Side-chain swaps in a nanobody against a DUF596 domain-containing protein

The site on this DUF596 domain-containing protein from Gammaproteobacteria poses a mixed chemical problem. Its helices display aromatic, aliphatic and hydroxyl side chains, while its glycine-rich loops expose backbone, so a binder has to cover nonpolar surface without stranding polar groups. All structures and changes in binding described here come from computation, not measurement.

Target sequence: MKATCKELLEYKENLEGCSISTVWYVTPPERFSEKDFNFNQRKEFFLHLLRMLLETGKIRLGKHGEFLQGSVDELISRYDAAFPKTEGEWETRGEHLWFYEDDCPGGIVWIHDSGYEDWT

Starting nanobody: QVQLQESGGGLVQPGGSLRLSCAASGFTFSGYEMSWVRQAPGEGREWVSSISKTGNRPFYAKSVKGRFTIARDNVKNTLYLLMDSLKSDDTAVYYCAKMSQARPDGPISWGQGTQVTVSS

A model of the two together, with the target as the first chain:
Amino acid sequence: MKATCKELLEYKENLEGCSISTVWYVTPPERFSEKDFNFNQRKEFFLHLLRMLLETGKIRLGKHGEFLQGSVDELISRYDAAFPKTEGEWETRGEHLWFYEDDCPGGIVWIHDSGYEDWT
Amino acid sequence: QVQLQESGGGLVQPGGSLRLSCAASGFTFSGYEMSWVRQAPGEGREWVSSISKTGNRPFYAKSVKGRFTIARDNVKNTLYLLMDSLKSDDTAVYYCAKMSQARPDGPISWGQGTQVTVSS
Repeated sequence: MKATCKELLEYKENLEGCSISTVWYVTPPERFSEKDFNFNQRKEFFLHLLRMLLETGKIRLGKHGEFLQGSVDELISRYDAAFPKTEGEWETRGEHLWFYEDDCPGGIVWIHDSGYEDWT
Repeated sequence: QVQLQESGGGLVQPGGSLRLSCAASGFTFSGYEMSWVRQAPGEGREWVSSISKTGNRPFYAKSVKGRFTIARDNVKNTLYLLMDSLKSDDTAVYYCAKMSQARPDGPISWGQGTQVTVSS
């Protein structure tokens, strides 16, 4: 399941400056019910959104003051590999606060229209 | 050194209101996303709300949206949480948090917390 073009445009405007943890928590759209969306499907929606933000140049990824290196595909694969494997593990790791743990590859750097790099 | 000092908690009846404050020092407050995170007895930490660096973009957990308002004063280096229509489920210790991941200065910084108790 993926964001629509309209939803992507809204996310680019409304989420600028927020952390990766906040992006996870305020997505996906309300049109998806929890019945239709298990943990792994939510993760896949999130990783696809992250890919789209990277591909359009709206964000880069960084950790400890340095940009993460690699293609978009490589970066998304690193997140996929590091994500907790089950909902139970996710809950034990503090849910979306997991994004701040060392095994998370990094966080968001928003690229403003001015070119300003907004590190989170 | 980073310091976050929460205040304003207390005992209220269901339907009541409280205003939490978090005094921040030891870092450039206006450079960081800030969050409120709560923890009820015997439970993990639960994200409540975040606000962008400038204060123009608040975000809320579903359980508090429409009832809580996050705000910040970057002149006074203070984060606020206005809580209305309080329920027993809101009983928890509320922590102020400095969010940091992509930036060089390391993991989340936490305050000591302020107790909110909602009971009839």

Numbering is sequential along each chain and follows no antibody scheme. Each step modifies the running best, initially the starting nanobody, and is compared with it.

With E33Y and P104H in place, the binder is predicted to bind worse. In CDR1, Y33 keeps a hydrogen bond to target T22 but trades those to S19 for packing against G17, C18 and S19. In CDR3, H104 adds a bond to the target's H64 backbone. The two effects cannot be separated, and neither swap is kept.

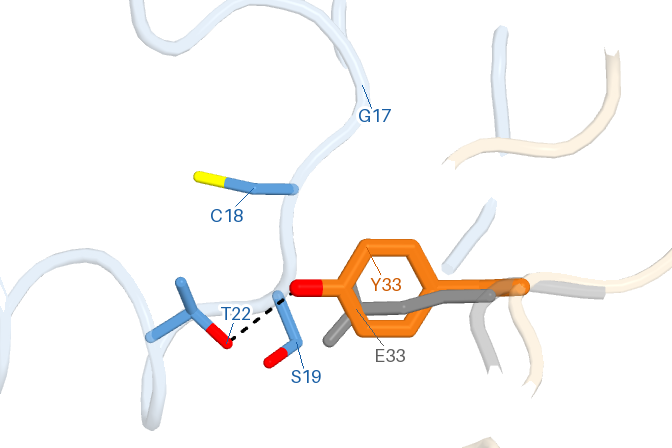
E33Y beside target G17, C18, S19 and T22, with the old side chain gray, the new one orange and target residues blue. These views use one predicted model apiece and draw its polar contacts as dashes; the text counts only contacts that most of the models share.

The S52D variant is predicted to engage the target more strongly than the running best. Neither side chain at this CDR2 position makes a lasting target contact, and binder R57 loses its bond to target E13 and its packing against N14. The contacts do not explain the gain. S52D is carried forward.

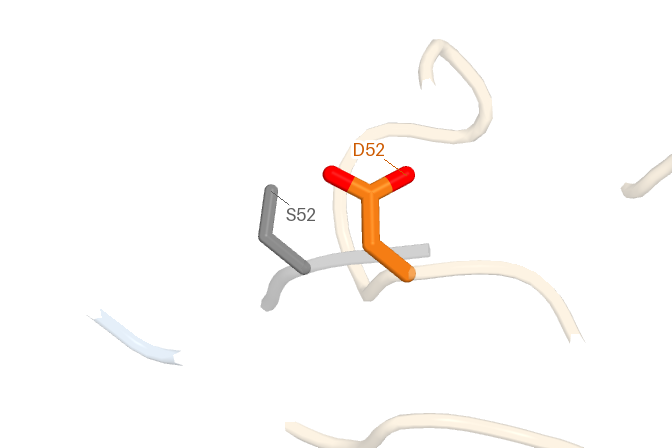
S52D, with no target residue near enough to be drawn.

E33S amounts to a downgrade in computed binding. The glutamate's hydrogen bonds to target S19 and T22 disappear, as does the bond from binder Q101 to the target's G106 backbone. Serine is probably too short to reach those hydroxyls, and E33 stays.

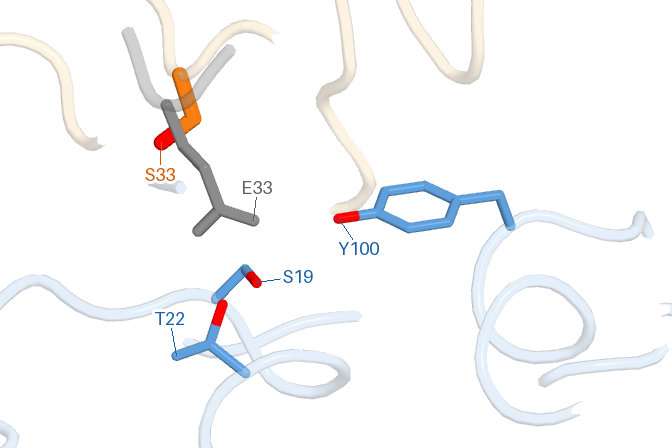
E33S with target S19, T22 and Y100.

Following Q101I and P107G in CDR3, the binder is expected to bind more strongly. I101 gives up glutamine's bonds to the backbone of target F99 and G106, but lies against F99, Y100, G106 and G107 and keeps its main-chain bonds to H64 and T120. Binder G107 only grazes target Y100. Nonpolar packing or a more flexible loop could be responsible, and both swaps are kept.

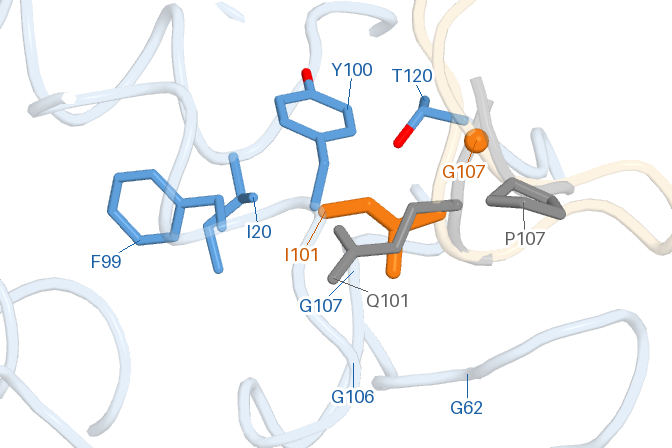
Q101I and P107G with target residues including F99, Y100, G106, G107 and T120.

According to the structural model, R57N with G106H decreases binding. In CDR2, N57 loses arginine's bonds to the backbone of target E13 and N14, and binder E33 and F59 also lose packing. In CDR3, H106 gains contact with target K63 and H64 and a bond to the Y100 backbone. The losses may outweigh these additions, and the pair is dropped.

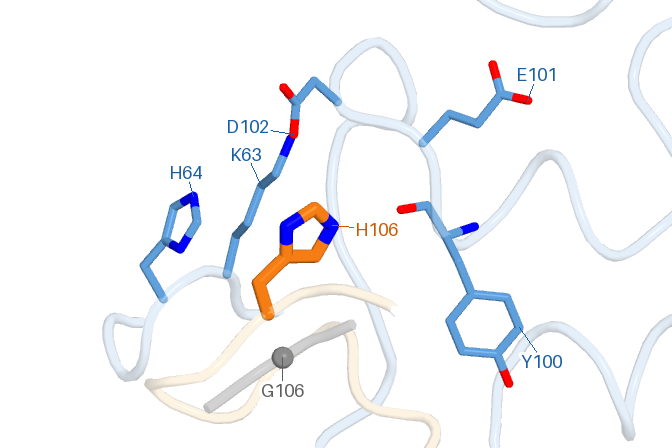
G106H with target K63, H64, Y100, E101 and D102.

The predicted effect of G106V is roughly neutral. Valine rests against target K63 and H64, where glycine hardly reached H64, but bonds from binder S100 to target T120 and from binder I101 to target H64 are lost. These changes may cancel, and the binder retains G106.

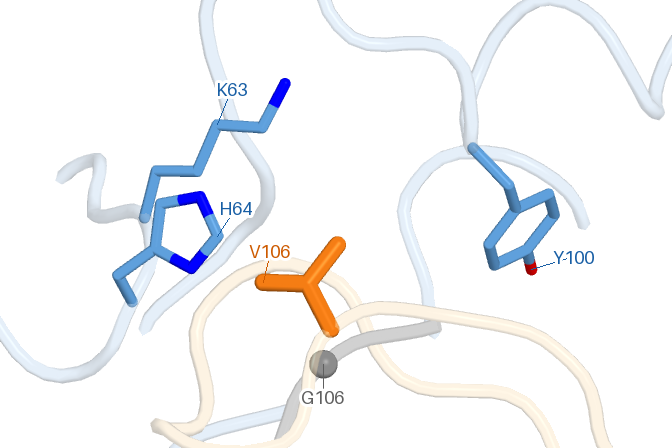
G106V with target K63, H64 and Y100.

With E33W and R57N in place, the binder is predicted to bind far worse. W33 contacts target G17 and C18 and bonds to the G17 backbone, but forfeits the bonds to S19 and T22. N57 again loses hold of target E13 and N14. Removing two sets of polar contacts at once plausibly accounts for the large drop, and both swaps are discarded.

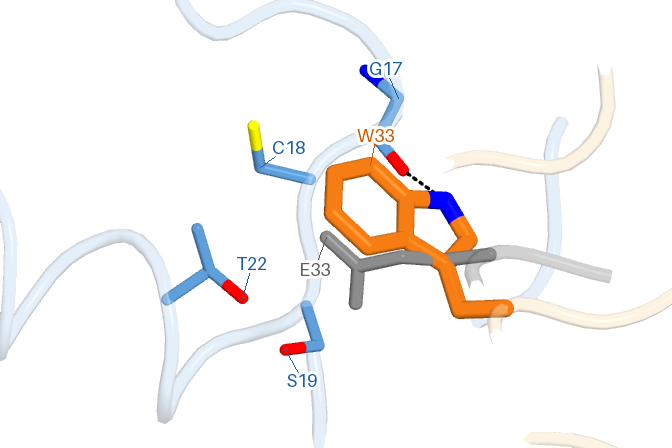
E33W with target G17, C18, S19 and T22.

The S100N variant is modelled as engaging the target about as strongly as the running best. Serine's hydrogen bond from CDR3 to the backbone of target T120 gives way to glancing contact with target Y100 and T120. That bond appears to contribute little, and the running best is unchanged.

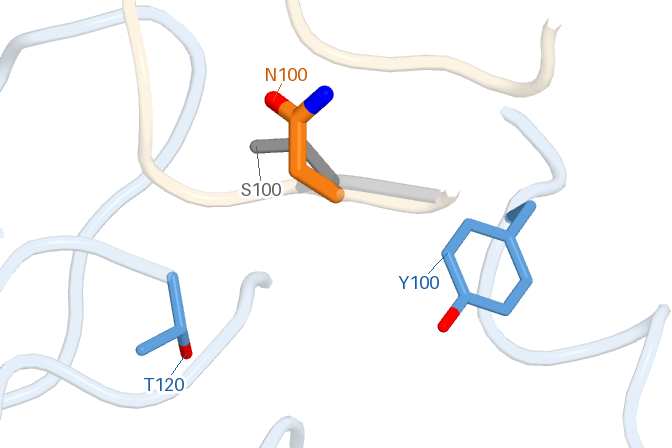
S100N with target Y100 and T120.

R57Y counts as an upgrade to predicted binding. Tyrosine loses the bond to target E13, keeps the one to the N14 backbone and settles against L15, C18, T22 and V26, a largely nonpolar patch that probably suits an aromatic ring. The pose also shifts. Binder E33 loosens its contact with target C18 and S19 but bonds to Y100, while framework residues V37 and W47 gain contact with target L97 and E95, respectively. R57Y is carried forward.

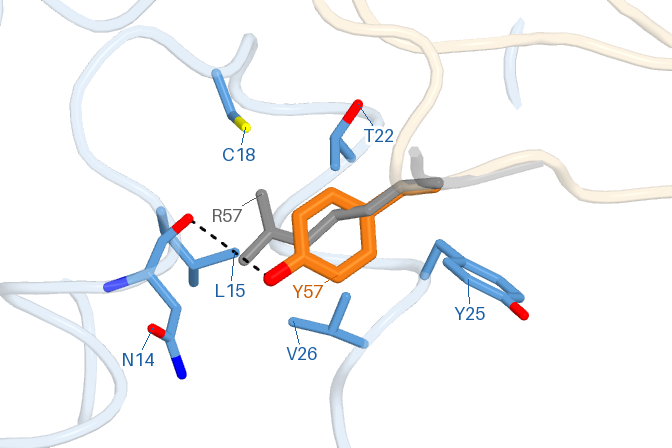
R57Y, with the old binder laid onto the new pose, beside target N14, L15, C18, T22, Y25 and V26.

Following D52S and I101Q, the binder is expected to bind about as strongly as before. Either residue at binder position 52 only brushes target C18 and T22. Q101 keeps much of isoleucine's packing and adds bonds to the backbone of target F99 and E101. Both swaps restore starting residues, so D52 and I101 may matter less in the shifted pose, although both remain in the running best.

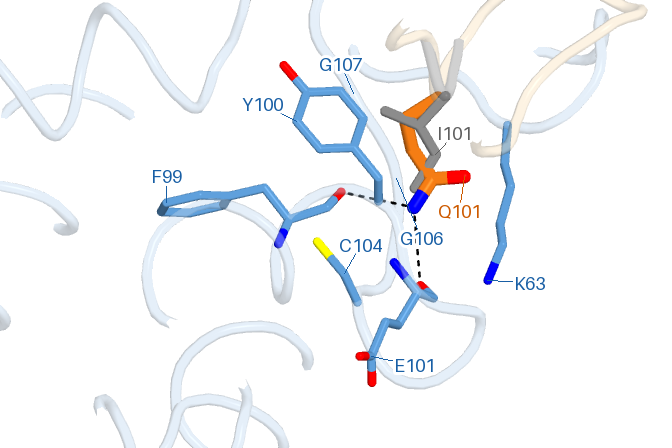
I101Q with target K63, F99, Y100, E101, C104, G106 and G107.

In the structural model, P104V leaves binding essentially unaffected. Proline sits against target G65, whereas valine only skims H64 and G65. This small loop contact seems to carry little weight, and the swap is not adopted.

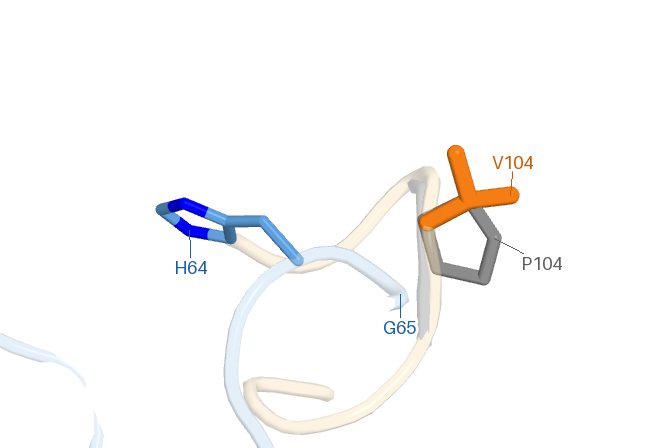
P104V with target H64 and G65.

The computed effect of R103K in CDR3 is about neutral. Lysine reproduces arginine's packing and backbone bonds with target W119 and T120 and adds a main-chain bond to G65. Either long, positively charged side chain apparently serves here, and R103 stays.

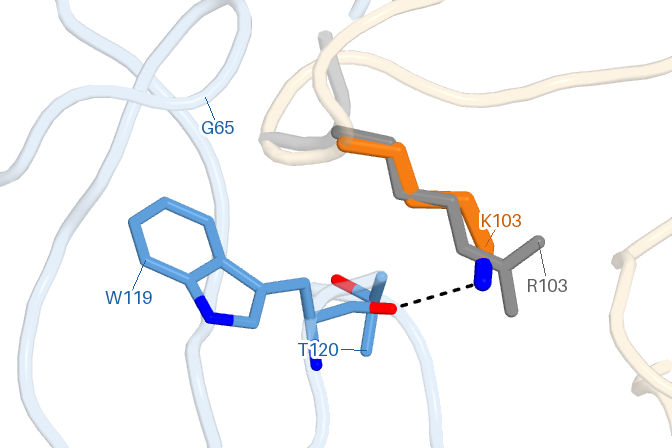
R103K with target G65, W119 and T120.

With M99D and S100N in CDR3, the binder is predicted to bind far worse. D99 still touches target Y100 and now bonds to it, while N100 loses the bond to target T120. The pose shifts, and binder E33, V37 and W47 exchange their recently gained contacts for earlier ones. Because S100N alone is neutral in the earlier pose, a charge replacing methionine against the aromatic ring is the likelier cause, though M99D is not tested alone. Neither swap is kept.

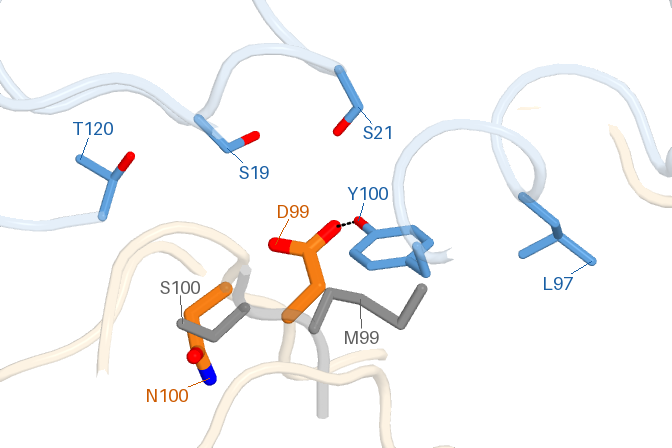
M99D and S100N with target S19, S21, L97, Y100 and T120.

The variant carrying E33Y and I101M is predicted to engage the target about as strongly as the running best. Y33 replaces bonds to target S19, S21, T22 and Y100 with packing against S19, S21 and H96 and a bond to H96. M101 packs much as isoleucine does and adds a main-chain bond to target T120. Elsewhere, binder S50 bonds to target H96, while binder K62 loses its salt bridge to target E87. Gains may balance losses, and the running best stands.

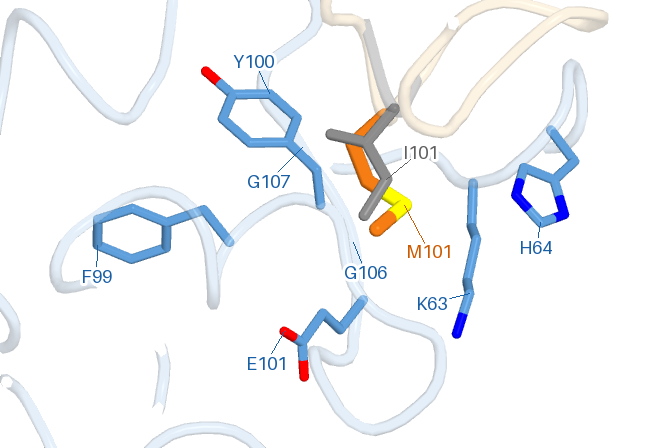
I101M with target K63, H64, F99, Y100, E101, G106 and G107.

K53R with I101Q amounts to a near-neutral change in modelled binding. In CDR2, R53 preserves lysine's salt bridge to target D118 and its contacts with G17, as expected when the charge is conserved. Q101 again bonds to the backbone of target F99 and E101, without evident benefit. Neither swap is adopted.

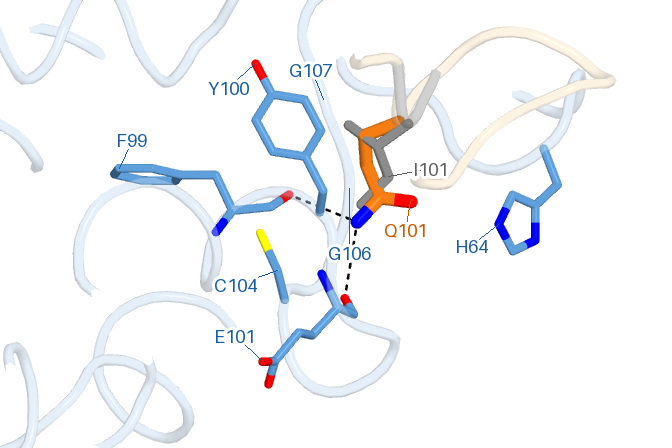
I101Q with target H64, F99, Y100, E101, C104, G106 and G107.

Following R103F and P104G, the binder is expected to bind more weakly. F103 still meets target W119 and keeps the main-chain bond to T120, but loses the bond to the W119 backbone and the packing against T120. G104 makes only faint contact with target H64 and G65. Lost contacts or a less rigid loop could explain the decline, and the pair is dropped.

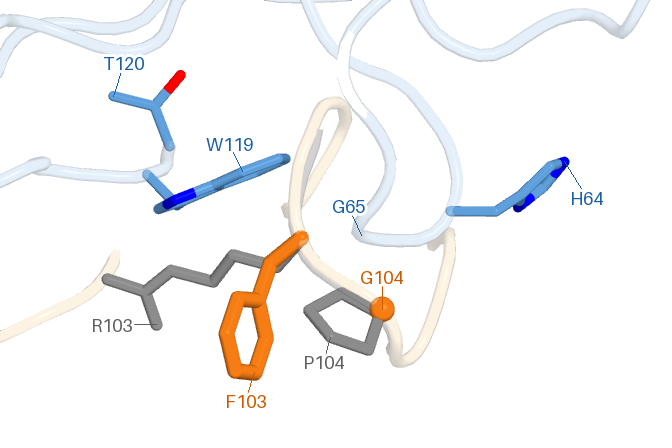
R103F and P104G with target H64, G65, W119 and T120.

According to the structural model, D52I greatly decreases binding. Isoleucine presses against target C18, which aspartate only brushed, and binder Y57 loses its contacts with target N14, L15 and C18. The branched side chain may crowd the tyrosine off part of its patch, a loss that a new salt bridge from binder K62 to target E34 apparently cannot offset. D52 stays.

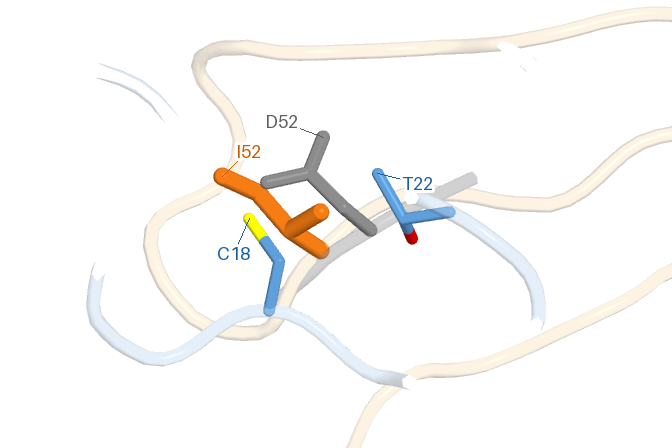
D52I with target C18 and T22.

The best design overall carries S52D, R57Y, Q101I and P107G. It is predicted to bind far better than the starting nanobody, and its interface is modelled with confidence.

Final sequence: QVQLQESGGGLVQPGGSLRLSCAASGFTFSGYEMSWVRQAPGEGREWVSSIDKTGNYPFYAKSVKGRFTIARDNVKNTLYLLMDSLKSDDTAVYYCAKMSIARPDGGISWGQGTQVTVSS

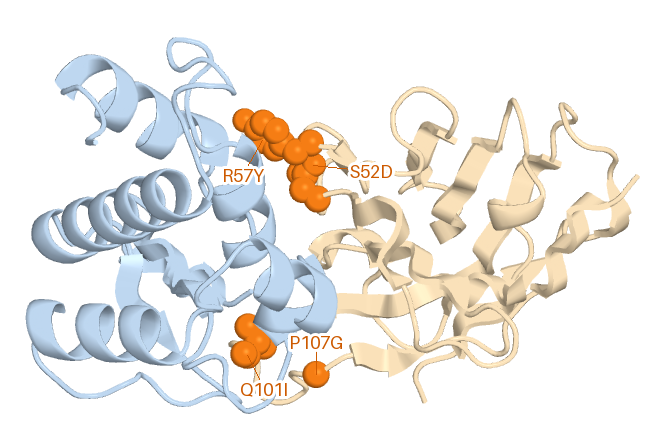
The final complex, with the target pale blue, the binder pale orange and side chains that differ from the start as orange spheres.

Against this target, the predictions favor tyrosine at binder position 57, covering target L15, C18, T22 and V26 while bonding to the N14 backbone. Binder F59, W47 and V37 extend the packing across target Y25, H96 and L97, though they are never varied. The favored polar contacts are a positive side chain at binder position 53, facing target D118, and glutamate at binder position 33, reaching the hydroxyls of target S19, S21, T22 and Y100. Binder position 52 suits a small polar residue, aspartate or, in the final pose, apparently serine too.

In CDR3, the predictions favor methionine at position 99 against target Y100, and main-chain bonds from binder residues 101 to 103 to target H64, G65 and T120. Binder position 101 appears to accept isoleucine, methionine or glutamine with glycine at 107, and position 103 takes arginine or lysine. The predictions disfavor isoleucine at 52 and serine at 33. On the less certain evidence of paired swaps, they also disfavor aspartate at 99, asparagine at 57, tryptophan at 33, and phenylalanine at 103 with glycine at 104, while tolerance of tyrosine at 33 depends on its context.